# A Nanobody Against a C40 Family Peptidase, Substitution by Substitution

Target, C40 family peptidase from the Burkholderia cepacia complex: MDEQIGDESSLSSESNTPIAVESTLERLRSEALRLIGVHYRYGGTTPQTGFDCSGLVLYVLHHTTTLYVGRTAASMATEGRRVQRAELRVGDLVFFNTRGKVYSHVGIYLGGGQFIHSPSAGGRVRVEDLDDAYWHARYSGARRLIL

Starting nanobody, numbered sequentially along the chain: EVQLVESGGGLVQAGDSLRLSCTASGRTSSIDLTAWFRQAPGKEREFVSVIVKIIGSTDYADSVRGRFSISADSAKNTVYLQMNSLKPEDTAVYYCAVHTKGGVVQRRAPGAYDHWGQGTQVTVSS

Computed backbone of the complex, before any changes:
Amino acid sequence: MDEQIGDESSLSSESNTPIAVESTLERLRSEALRLIGVHYRYGGTTPQTGFDCSGLVLYVLHHTTTLYVGRTAASMATEGRRVQRAELRVGDLVFFNTRGKVYSHVGIYLGGGQFIHSPSAGGRVRVEDLDDAYWHARYSGARRLIL
Amino acid sequence: EVQLVESGGGLVQAGDSLRLSCTASGRTSSIDLTAWFRQAPGKEREFVSVIVKIIGSTDYADSVRGRFSISADSAKNTVYLQMNSLKPEDTAVYYCAVHTKGGVVQRRAPGAYDHWGQGTQVTVSS
């Protein structure tokens, strides 16, 4: 027999219970993975236009959480709390120094040492490893946003 | 500094439509979010809808999703709330609010918003 559970679903966006946070992070991971293959576009913020690095983050967070985040990797790097590499969890923002500038690139941590990002002109949204030599050398830190 | 003026409120019957306008002036280039909130007598101010300026994406409270639509005309520095299929429970003072300070905020929370309009009354009779 089906039972009506009318009230629990209405509050998931406001709740910080461990179960609600985990459910949100699962949706975040799933949404990010759905976007694999979308073209890089400087200034891009949607799947239709393509994404730059921070545009991907902004889009995923908008569609899976109630957060607003600023437009640039640099502004995102000053938000939330700093997270050590050993503490990383799904949904943490990971930052890199590309082209000689700290916090010039951002991706979303997916667990298992992996992150997703929109890399650069000519590229597509893809998953990469933090331990890859290129990304390891450029790692600038991580931030955890408060859901 | 940003100033906001709401307009378009009024008295209508259930099932009617109204369009609210929020016109911003001053340092409008700093606006990141524009939102509508509403407050019925004896209740807390509640989130209705928001538009994210830089991506044009929108979000809605569950109680209005599918009936209300938020949009922007950047040339006029104006954000609209199209309210269709109005119900008596939509009766409230509607406030426009903006976020101008960057950073990371909860877009549905009133505390995310640093400038507010004076409000416009919407009354839906049954």
């Amino acid at each position: 027999m089906d039972e009506q559970i009318g009230d629990e679903s209405s509050l998931s966006s406001e709740s910080n219970t461990p179960i609600a946070v985990e459910s949100t992070l699962e949706r975040l991971r799933s949404e990010a993975l759905r976007l694999i293959g979308v073209h890089y576009r400087y200034g891009g913020t949607t799947p239709q236009t393509g994404f730059d690095c921070s545009g991907l983050v902004l889009y995923v967070l908008h569609h899976t959480t109630t957060l607003y985040v600023g437009r640039t990797a640099a502004s995102m790097a000053t938000e939330g709390r700093r997270v050590q590499r050993a503490e990383l969890r799904v949904g943490d923002l990971v930052f890199f120094n590309t082209r000689g500038k700290v916090y010039s690139h951002v991706g979303i941590y997916l667990g298992g040492g992996q992150f997703i990002h929109s890399p650069s002109a000519g590229g597509r949204v893809r998953v990469e490893d933090l331990d890859d030599a290129y990304w390891h050398a450029r790692y600038s830190g991580a931030r955890r946003l408060i859901l | 500094e940003v100033q906001l003026v709401e307009s378009g409120g009024g008295l209508v019957q259930a099932g009617d439509s109204l369009r609210l306008s929020c016109t911003a002036s001053g340092r409008t280039s700093s606006i990141d979010l524009t939102a509508w909130f509403r407050q019925a007598p004896g209740k807390e101010r509640e989130f209705v809808s928001v538009i994210v300026k830089i991506i044009g994406s929108t979000d809605y409270a569950d109680s209005v999703r599918g009936r209300f639509s938020i949009s922007a005309d950047s040339a006029k520095n104006t954000v609209y709330l199209q309210m269709n299929s109005l119900k008596p429970e939509d009766t409230a003072v509607y406030y426009c609010a903006v976020h101008t300070k960057g950073g990371v905020v909860q877009r549905r929370a009133p505390g995310a918003y640093d400038h507010w309009g004076q409000g416009t009354q919407v009354t839906v009779s049954s």

Both the structures and the outcomes below are computed by a structural model, not measured; they are likely, but nobody has verified them.

## CDR3 and CDR2 against the 65–70 stretch

R107 sits in the binder's CDR3. Its side chain hydrogen-bonds to the backbone of target residues H62, T65 and L67 and lies against H62 and T66, while its own backbone pairs with that of T66. I'm tempted to drop R107P from the panel. Would that mean missing a better binder?

No, drop it; binding is predicted to decline sharply, and the starting design stays the incumbent. P107 has no dependable placement in the model. Proline's small, nonpolar ring cannot replace arginine's hydrogen bonds, which probably accounts for much of the loss.

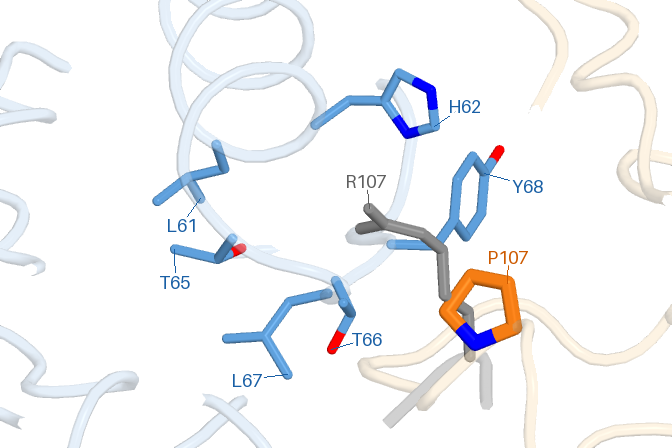
R107P in close-up, with the old side chain gray, the new one orange and target residues L61, H62, T65, T66, L67 and Y68 blue. Throughout, dashed lines are the polar contacts of just the one model drawn; some don't hold up in repeat predictions, and the text doesn't count them.

Also in CDR3, G103 has no side chain to offer, but its backbone pairs with that of the target's G70. True or false: G103I strengthens binding to the target.

False; binding is predicted to get much weaker, and the incumbent is unchanged. The pairing with G70 disappears, and I103 only grazes Y68 and E79. Elsewhere, the binder's I55 gains contact with Y59 while S57 loses H62. Isoleucine's bulk close to the backbone may fit poorly here, though the contacts alone don't explain so large a drop.

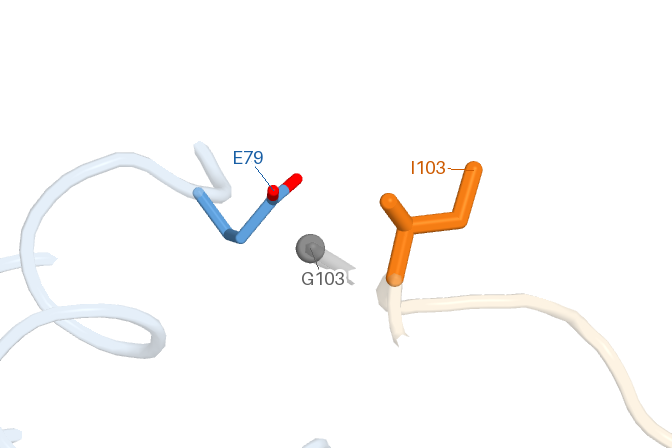
G103I in close-up, with target residue E79 drawn.

The next variant changes two loops at once: V52T + V104K. V52, in CDR2, rests against the target's Y68. V104, in CDR3, nestles against L67, V69 and E79. State whether the pair is favourable or unfavourable for binding.

Unfavourable, and strongly so by prediction; neither substitution is kept. The model cannot settle either new side chain. Lysine would bring a charge beside the nonpolar L67 and V69, a plausible source of trouble, but the variant cannot show how much of the loss belongs to V52T.

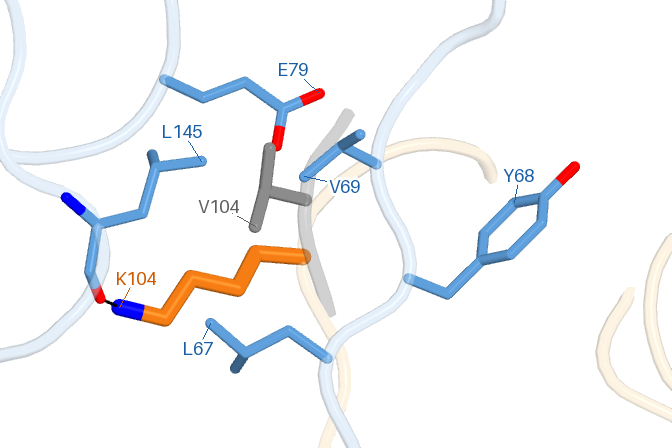
V104K in close-up, with target residues L67, Y68, V69, E79 and L145 drawn.

## CDR1 at position 32, CDR3 from 104 to 108

D32, in CDR1, lies against the target's Y68. Would the binder bind better or worse after D32Y?

Much worse, according to the model, so aspartate stays in the incumbent. One might expect a second aromatic ring to suit Y68, yet Y32 finds no reliable position. Tyrosine is far larger than aspartate and lacks its charge; either difference could matter, and the contacts don't say which.

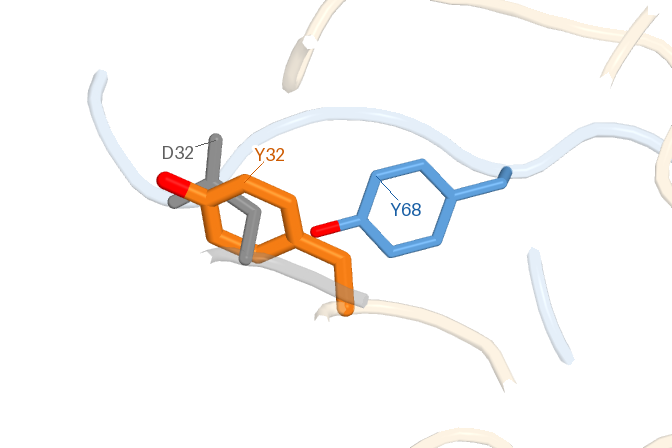
D32Y in close-up, with target residue Y68 drawn.

R108, in CDR3, reaches the target's T66 with its long side chain. Pick the right word for the R108S variant's binding: stronger or weaker?

Weaker, by prediction, and the incumbent keeps R108. S108 makes no lasting contact with the target, although neighbouring R107 now leans on Y68. The likely reason is length: serine is too short to do what arginine did at T66.

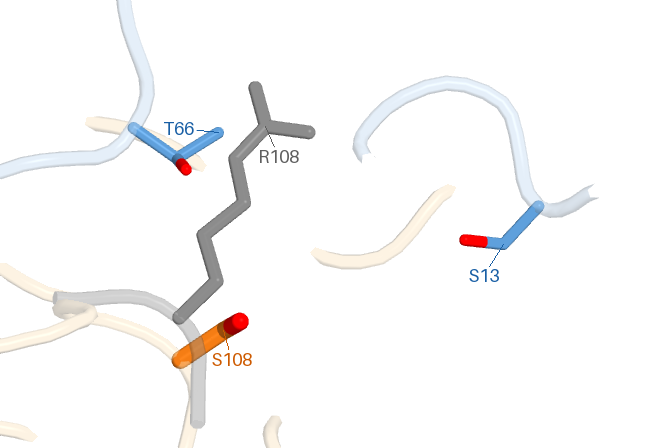
R108S in close-up, with target residues S13 and T66 drawn.

V104 returns, this time on its own and with a nonpolar replacement. In the incumbent it touches L67, V69 and E79. I'm tempted to drop V104L from the panel. Would that mean missing a better binder?

Yes, keep it; the variant is predicted to bind better and becomes the new incumbent. L104 holds all three of valine's contacts, adds L145, and gains a hydrogen bond from its backbone to E79. The pairing between G103 and G70 is lost along the way. Leucine's larger nonpolar surface probably suits L67, V69 and L145.

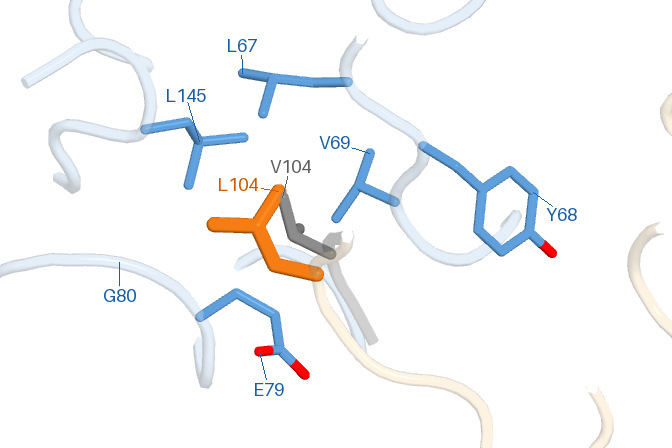
V104L in close-up, with target residues L67, Y68, V69, E79, G80 and L145 drawn.

Two positions along, Q106 hydrogen-bonds to the target's T66 and lies against L67. True or false: Q106D strengthens binding to the target.

True, binding is predicted to improve, and Q106D joins V104L in the incumbent. D106 keeps the hydrogen bond to T66 but gives up the contact with L67. Aspartate is shorter than glutamine and carries a negative charge, but the listed contacts don't explain why the exchange helps.

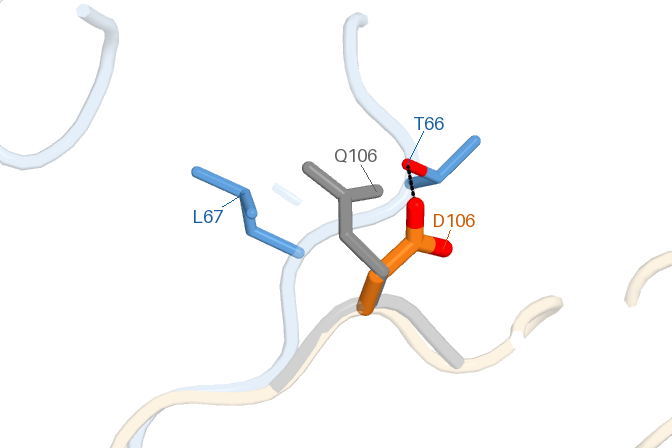
Q106D in close-up, with target residues T66 and L67 drawn.

## CDR2 and CDR3 around H62

Now I55L + R108L. I55, in CDR2, touches the target's T45 and H62; R108, in CDR3, touches T66. State whether the pair is favourable or unfavourable for binding.

Neither; it looks neutral in the model, and neither substitution is carried forward. L55 keeps its contacts and adds L58, while L108 still reaches T66. R107 gains a hydrogen bond to H62, but the backbone hydrogen bond from T58 to H62 goes. These gains and losses may roughly cancel.

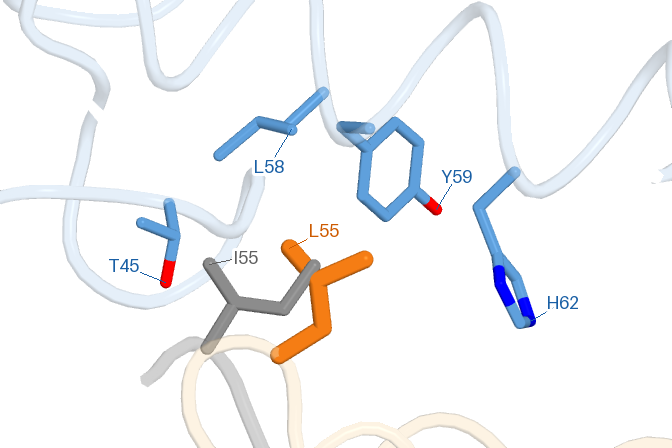
I55L in close-up, with target residues T45, L58, Y59 and H62 drawn.

In the current incumbent, the side chain of R107 hydrogen-bonds to the backbone of H62, T65, T66 and L67. It also lies against H62 and T66, and its backbone pairs with T66. Would the binder bind better or worse after R107Y?

Worse, apparently, so the model favours leaving arginine in place. Y107 still covers H62 and T66 and keeps the backbone pairing, but every side-chain hydrogen bond is gone. T58 also loses its backbone bond to H62. Tyrosine can fill space here, but it probably cannot match arginine's set of hydrogen bonds.

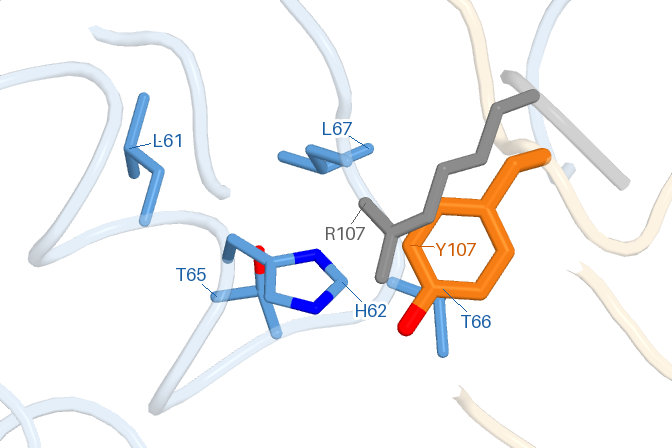
R107Y in close-up, with target residues L61, H62, T65, T66 and L67 drawn.

The next variant is I54T + R107L. I54, in CDR2, rests on the target's R71, and R107 has the same contacts as before. Pick the right word for this variant's binding: stronger or weaker?

Weaker, the model suggests, and the incumbent stands. T54 stays on R71 and gains a backbone hydrogen bond to T45, and S57 picks up a hydrogen bond to H62. L107 keeps its backbone pairing and its contact with T66, but loses H62 and all the side-chain hydrogen bonds. A nonpolar leucine cannot make those bonds, which is a likely part of the cost, although I54T is not tested separately.

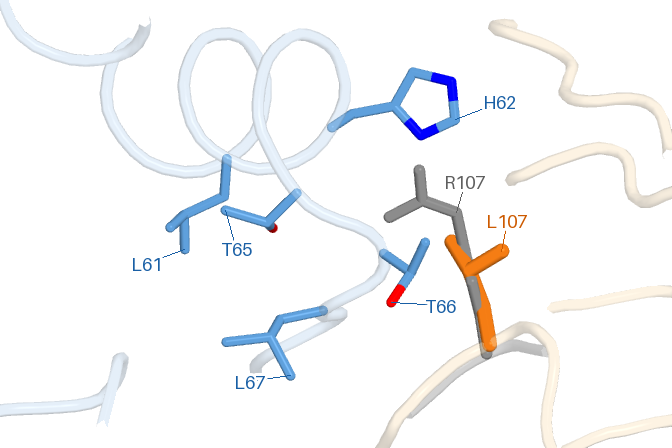
R107L in close-up, with target residues L61, H62, T65, T66 and L67 drawn.

D32Y comes back with a partner in D32Y + R107K. D32 touches Y68, and R107 is still the hub of hydrogen bonds just described. I'm tempted to drop this variant from the panel. Would that mean missing a better binder?

No, drop it; predicted binding falls a long way, and both original residues remain. The whole binder shifts on the target. Y32 does meet Y68 this time, and K107 hydrogen-bonds to H62, keeps the backbone pairing with T66 and touches T66, L67 and Y68. I54 loses R71. Lysine keeps the positive charge but makes fewer hydrogen bonds than arginine, which may contribute; the two substitutions can't be separated.

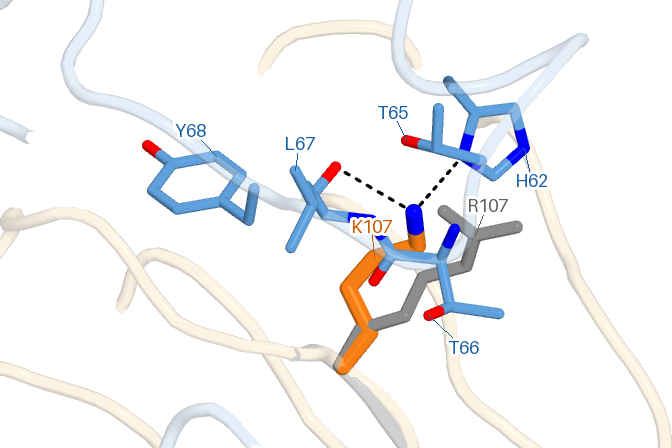
R107K in close-up, the old binder laid onto the new pose, with target residues H62, T65, T66, L67 and Y68 drawn.

## CDR1 and CDR2 at Y68, H62 and R71

In L33Y + S57R, L33 belongs to CDR1 and touches the target's Y68, while S57 belongs to CDR2 and touches H62. True or false: this pair strengthens binding to the target.

False; binding is predicted to get much weaker, and the incumbent holds. Neither new side chain can be placed with any assurance. Both are larger and more able to form hydrogen bonds than the residues they replace, so crowding is a reasonable guess, but nothing shows which one does the harm.

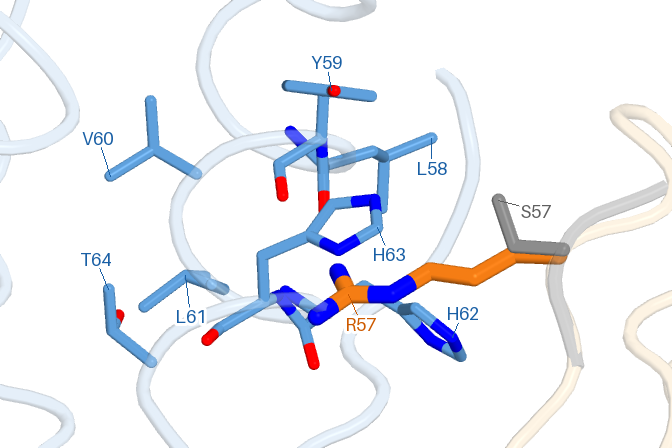
S57R in close-up, the variant laid onto the earlier design's pose, with target residues L58, Y59, V60, L61, H62, H63 and T64 drawn.

I55L also returns, now beside a smaller change, as I54V + I55L. I54 rests on R71, and I55 touches T45 and H62. State whether the pair is favourable or unfavourable for binding.

Favourable, by prediction; both substitutions enter the incumbent alongside V104L and Q106D. V54 keeps R71 and gains a backbone hydrogen bond to T45. L55 keeps T45 and H62 and adds L58. The extra nonpolar contact between leucine and L58 probably helps, but the credit belongs to the pair.

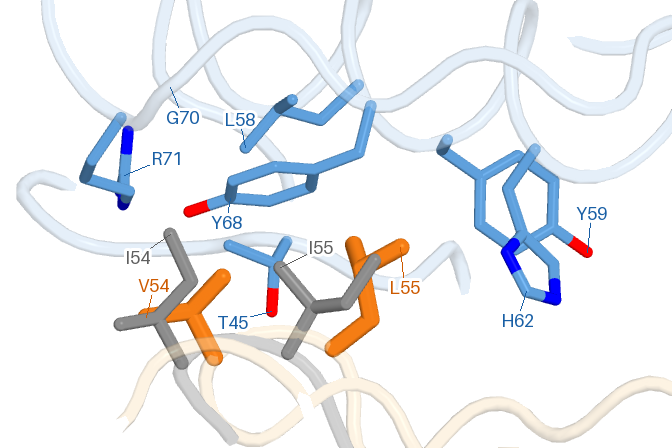
I55L and I54V in close-up, with target residues T45, L58, Y59, H62, Y68, G70 and R71 drawn.

## CDR3 at 103 and 104, CDR2 at 55 and 57

L104 now touches L67, V69, E79 and L145, and its backbone hydrogen-bonds to E79. Would the binder bind better or worse after L104I?

Worse, the model predicts, so leucine stays. I104 keeps L67, E79 and L145 but loses V69 and the backbone bond to E79, while R107 gains a hydrogen bond to the backbone of T66. Leucine and isoleucine are equally greasy and equal in size, so the difference probably lies in the shape of the side chain.

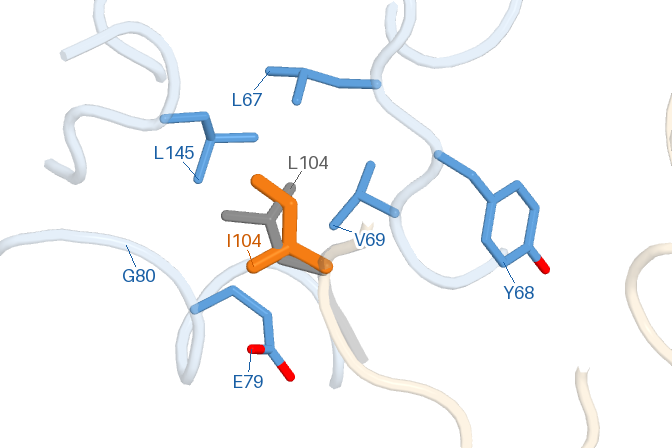
L104I in close-up, with target residues L67, Y68, V69, E79, G80 and L145 drawn.

The same leucine, with the same contacts, is next exchanged for an aromatic residue. Pick the right word for the L104F variant's binding: stronger or weaker?

Weaker, by prediction, and L104 remains. This is despite a longer list of contacts: F104 keeps all four neighbours and adds L11, G103 pairs with G70 again, and R107 gains hydrogen bonds to the backbone of T66 and L67. What goes is the backbone bond from 104 to E79. Phenylalanine's bulk may strain the fit, but the contacts don't prove it.

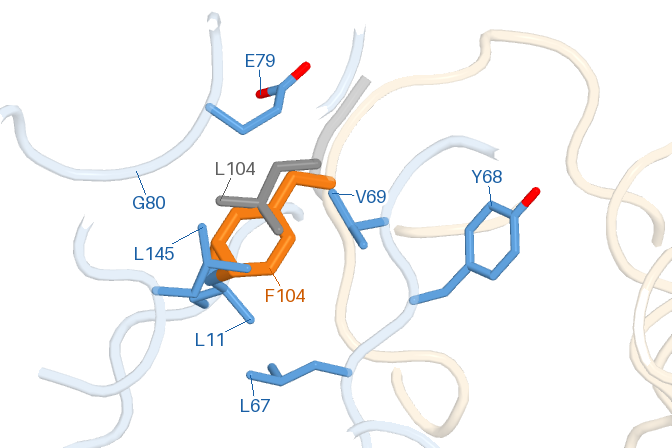
L104F in close-up, with target residues L11, L67, Y68, V69, E79, G80 and L145 drawn.

S57F + L104V joins a CDR2 change to a CDR3 one. S57 touches H62, and L104 has the contacts just described. I'm tempted to drop this variant from the panel. Would that mean missing a better binder?

No, drop it; predicted binding declines, and the incumbent is untouched. F57 covers H62 and H63, and V104 keeps its four neighbours but not its backbone bond to E79. R107 gains bonds to the backbone of T66 and L67, yet V54 loses both T45 and R71, and L55 loses H62. The smaller valine probably fills the space at 104 less well, but S57F may share the blame.

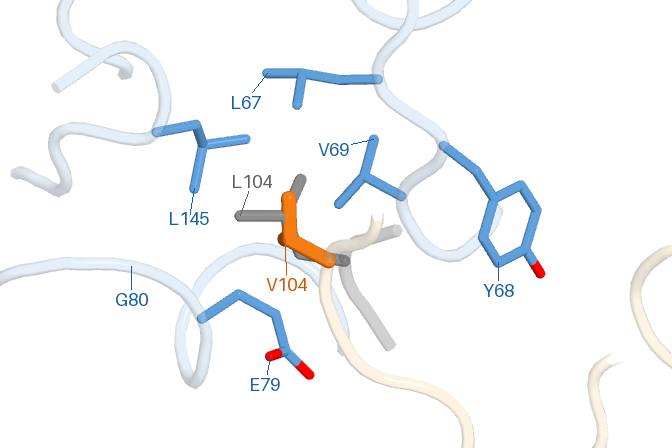
L104V in close-up, with target residues L67, Y68, V69, E79, G80 and L145 drawn.

In the present incumbent, G103 makes only passing contact with Y68, V69, G70 and E79. True or false: G103L strengthens binding to the target.

False; binding is predicted to be essentially unchanged, so glycine is kept. L103 merely skims Y68, V69 and E79. Around it, D32 gains a hydrogen bond to Y68, L55 reaches Y59, and G102 pairs with the backbone of G70. Leucine's added bulk seems to find no firm partner of its own, in keeping with a neutral result.

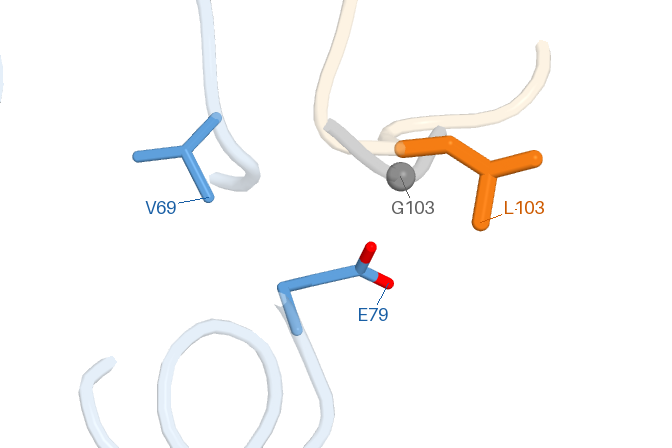
G103L in close-up, with target residues V69 and E79 drawn.

L55, in CDR2, touches T45, L58 and H62. State whether L55V is favourable or unfavourable for binding.

Unfavourable, in the model's estimate, and leucine stays. V55 holds on to T45 alone. S57 gains a hydrogen bond to H62, and R107 gains bonds to the backbone of T66 and L67, but V54 loses its backbone bond to T45 and T58 loses its own to H62. Valine is smaller, and probably falls short of L58 and H62.

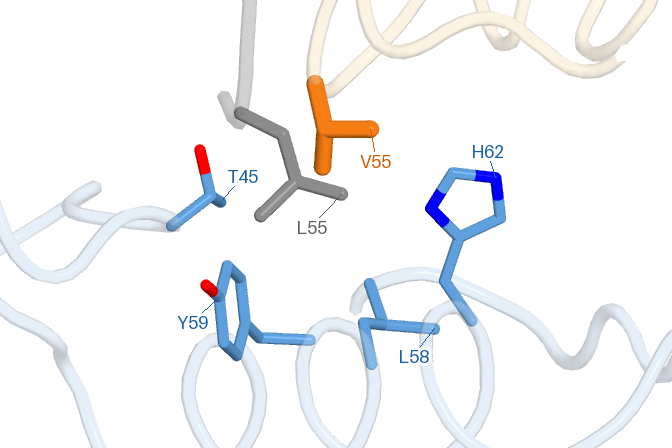
L55V in close-up, with target residues T45, L58, Y59 and H62 drawn.

## The whole interface

The best design overall carries I54V, I55L, V104L and Q106D, and is predicted to bind far better than the starting nanobody: EVQLVESGGGLVQAGDSLRLSCTASGRTSSIDLTAWFRQAPGKEREFVSVIVKVLGSTDYADSVRGRFSISADSAKNTVYLQMNSLKPEDTAVYYCAVHTKGGLVDRRAPGAYDHWGQGTQVTVSS

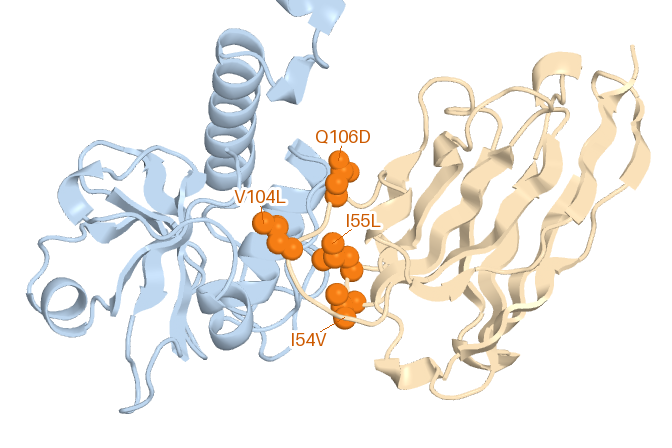
The whole final complex, with the target pale blue, the binder pale orange and the side chains that differ from the start shown as orange spheres.

## What this target wants from a binder

The predictions favour a nonpolar side chain of just the right shape at position 104, facing L67, V69 and L145. Leucine does better than valine, isoleucine or phenylalanine there, though the return to valine came with S57F. Lysine, tried only alongside V52T, went with a severe loss.

Position 107 wants arginine, whose side chain bonds to the target's backbone around H62 to L67. Proline and tyrosine both cost binding on their own. Leucine and lysine did so in pairs, so their share is less certain.

In CDR2, leucine at 55 suits T45, L58 and H62, and shortening it to valine is unfavourable. Valine at 54 goes with a gain, but only together with I55L. At 106, aspartate is favoured over glutamine for reasons the contacts leave open. At 108, a side chain long enough to reach T66 seems to be what counts: serine falls short, while leucine, tried with I55L, looks tolerable.

Around Y68, caution is the better guide. Tyrosine at 32 accompanies a large loss both times, once alone and once with R107K. L33, V52 and S57 changed only in company, and always for the worse, so keeping them is prudent rather than proven. Position 103 offers little to gain: isoleucine was costly in the starting design, and leucine was neutral in a later one.

Above all, the predictions warn against putting charge beside the nonpolar patch at 104, giving up the arginine at 107, or assuming that more contacts mean tighter binding.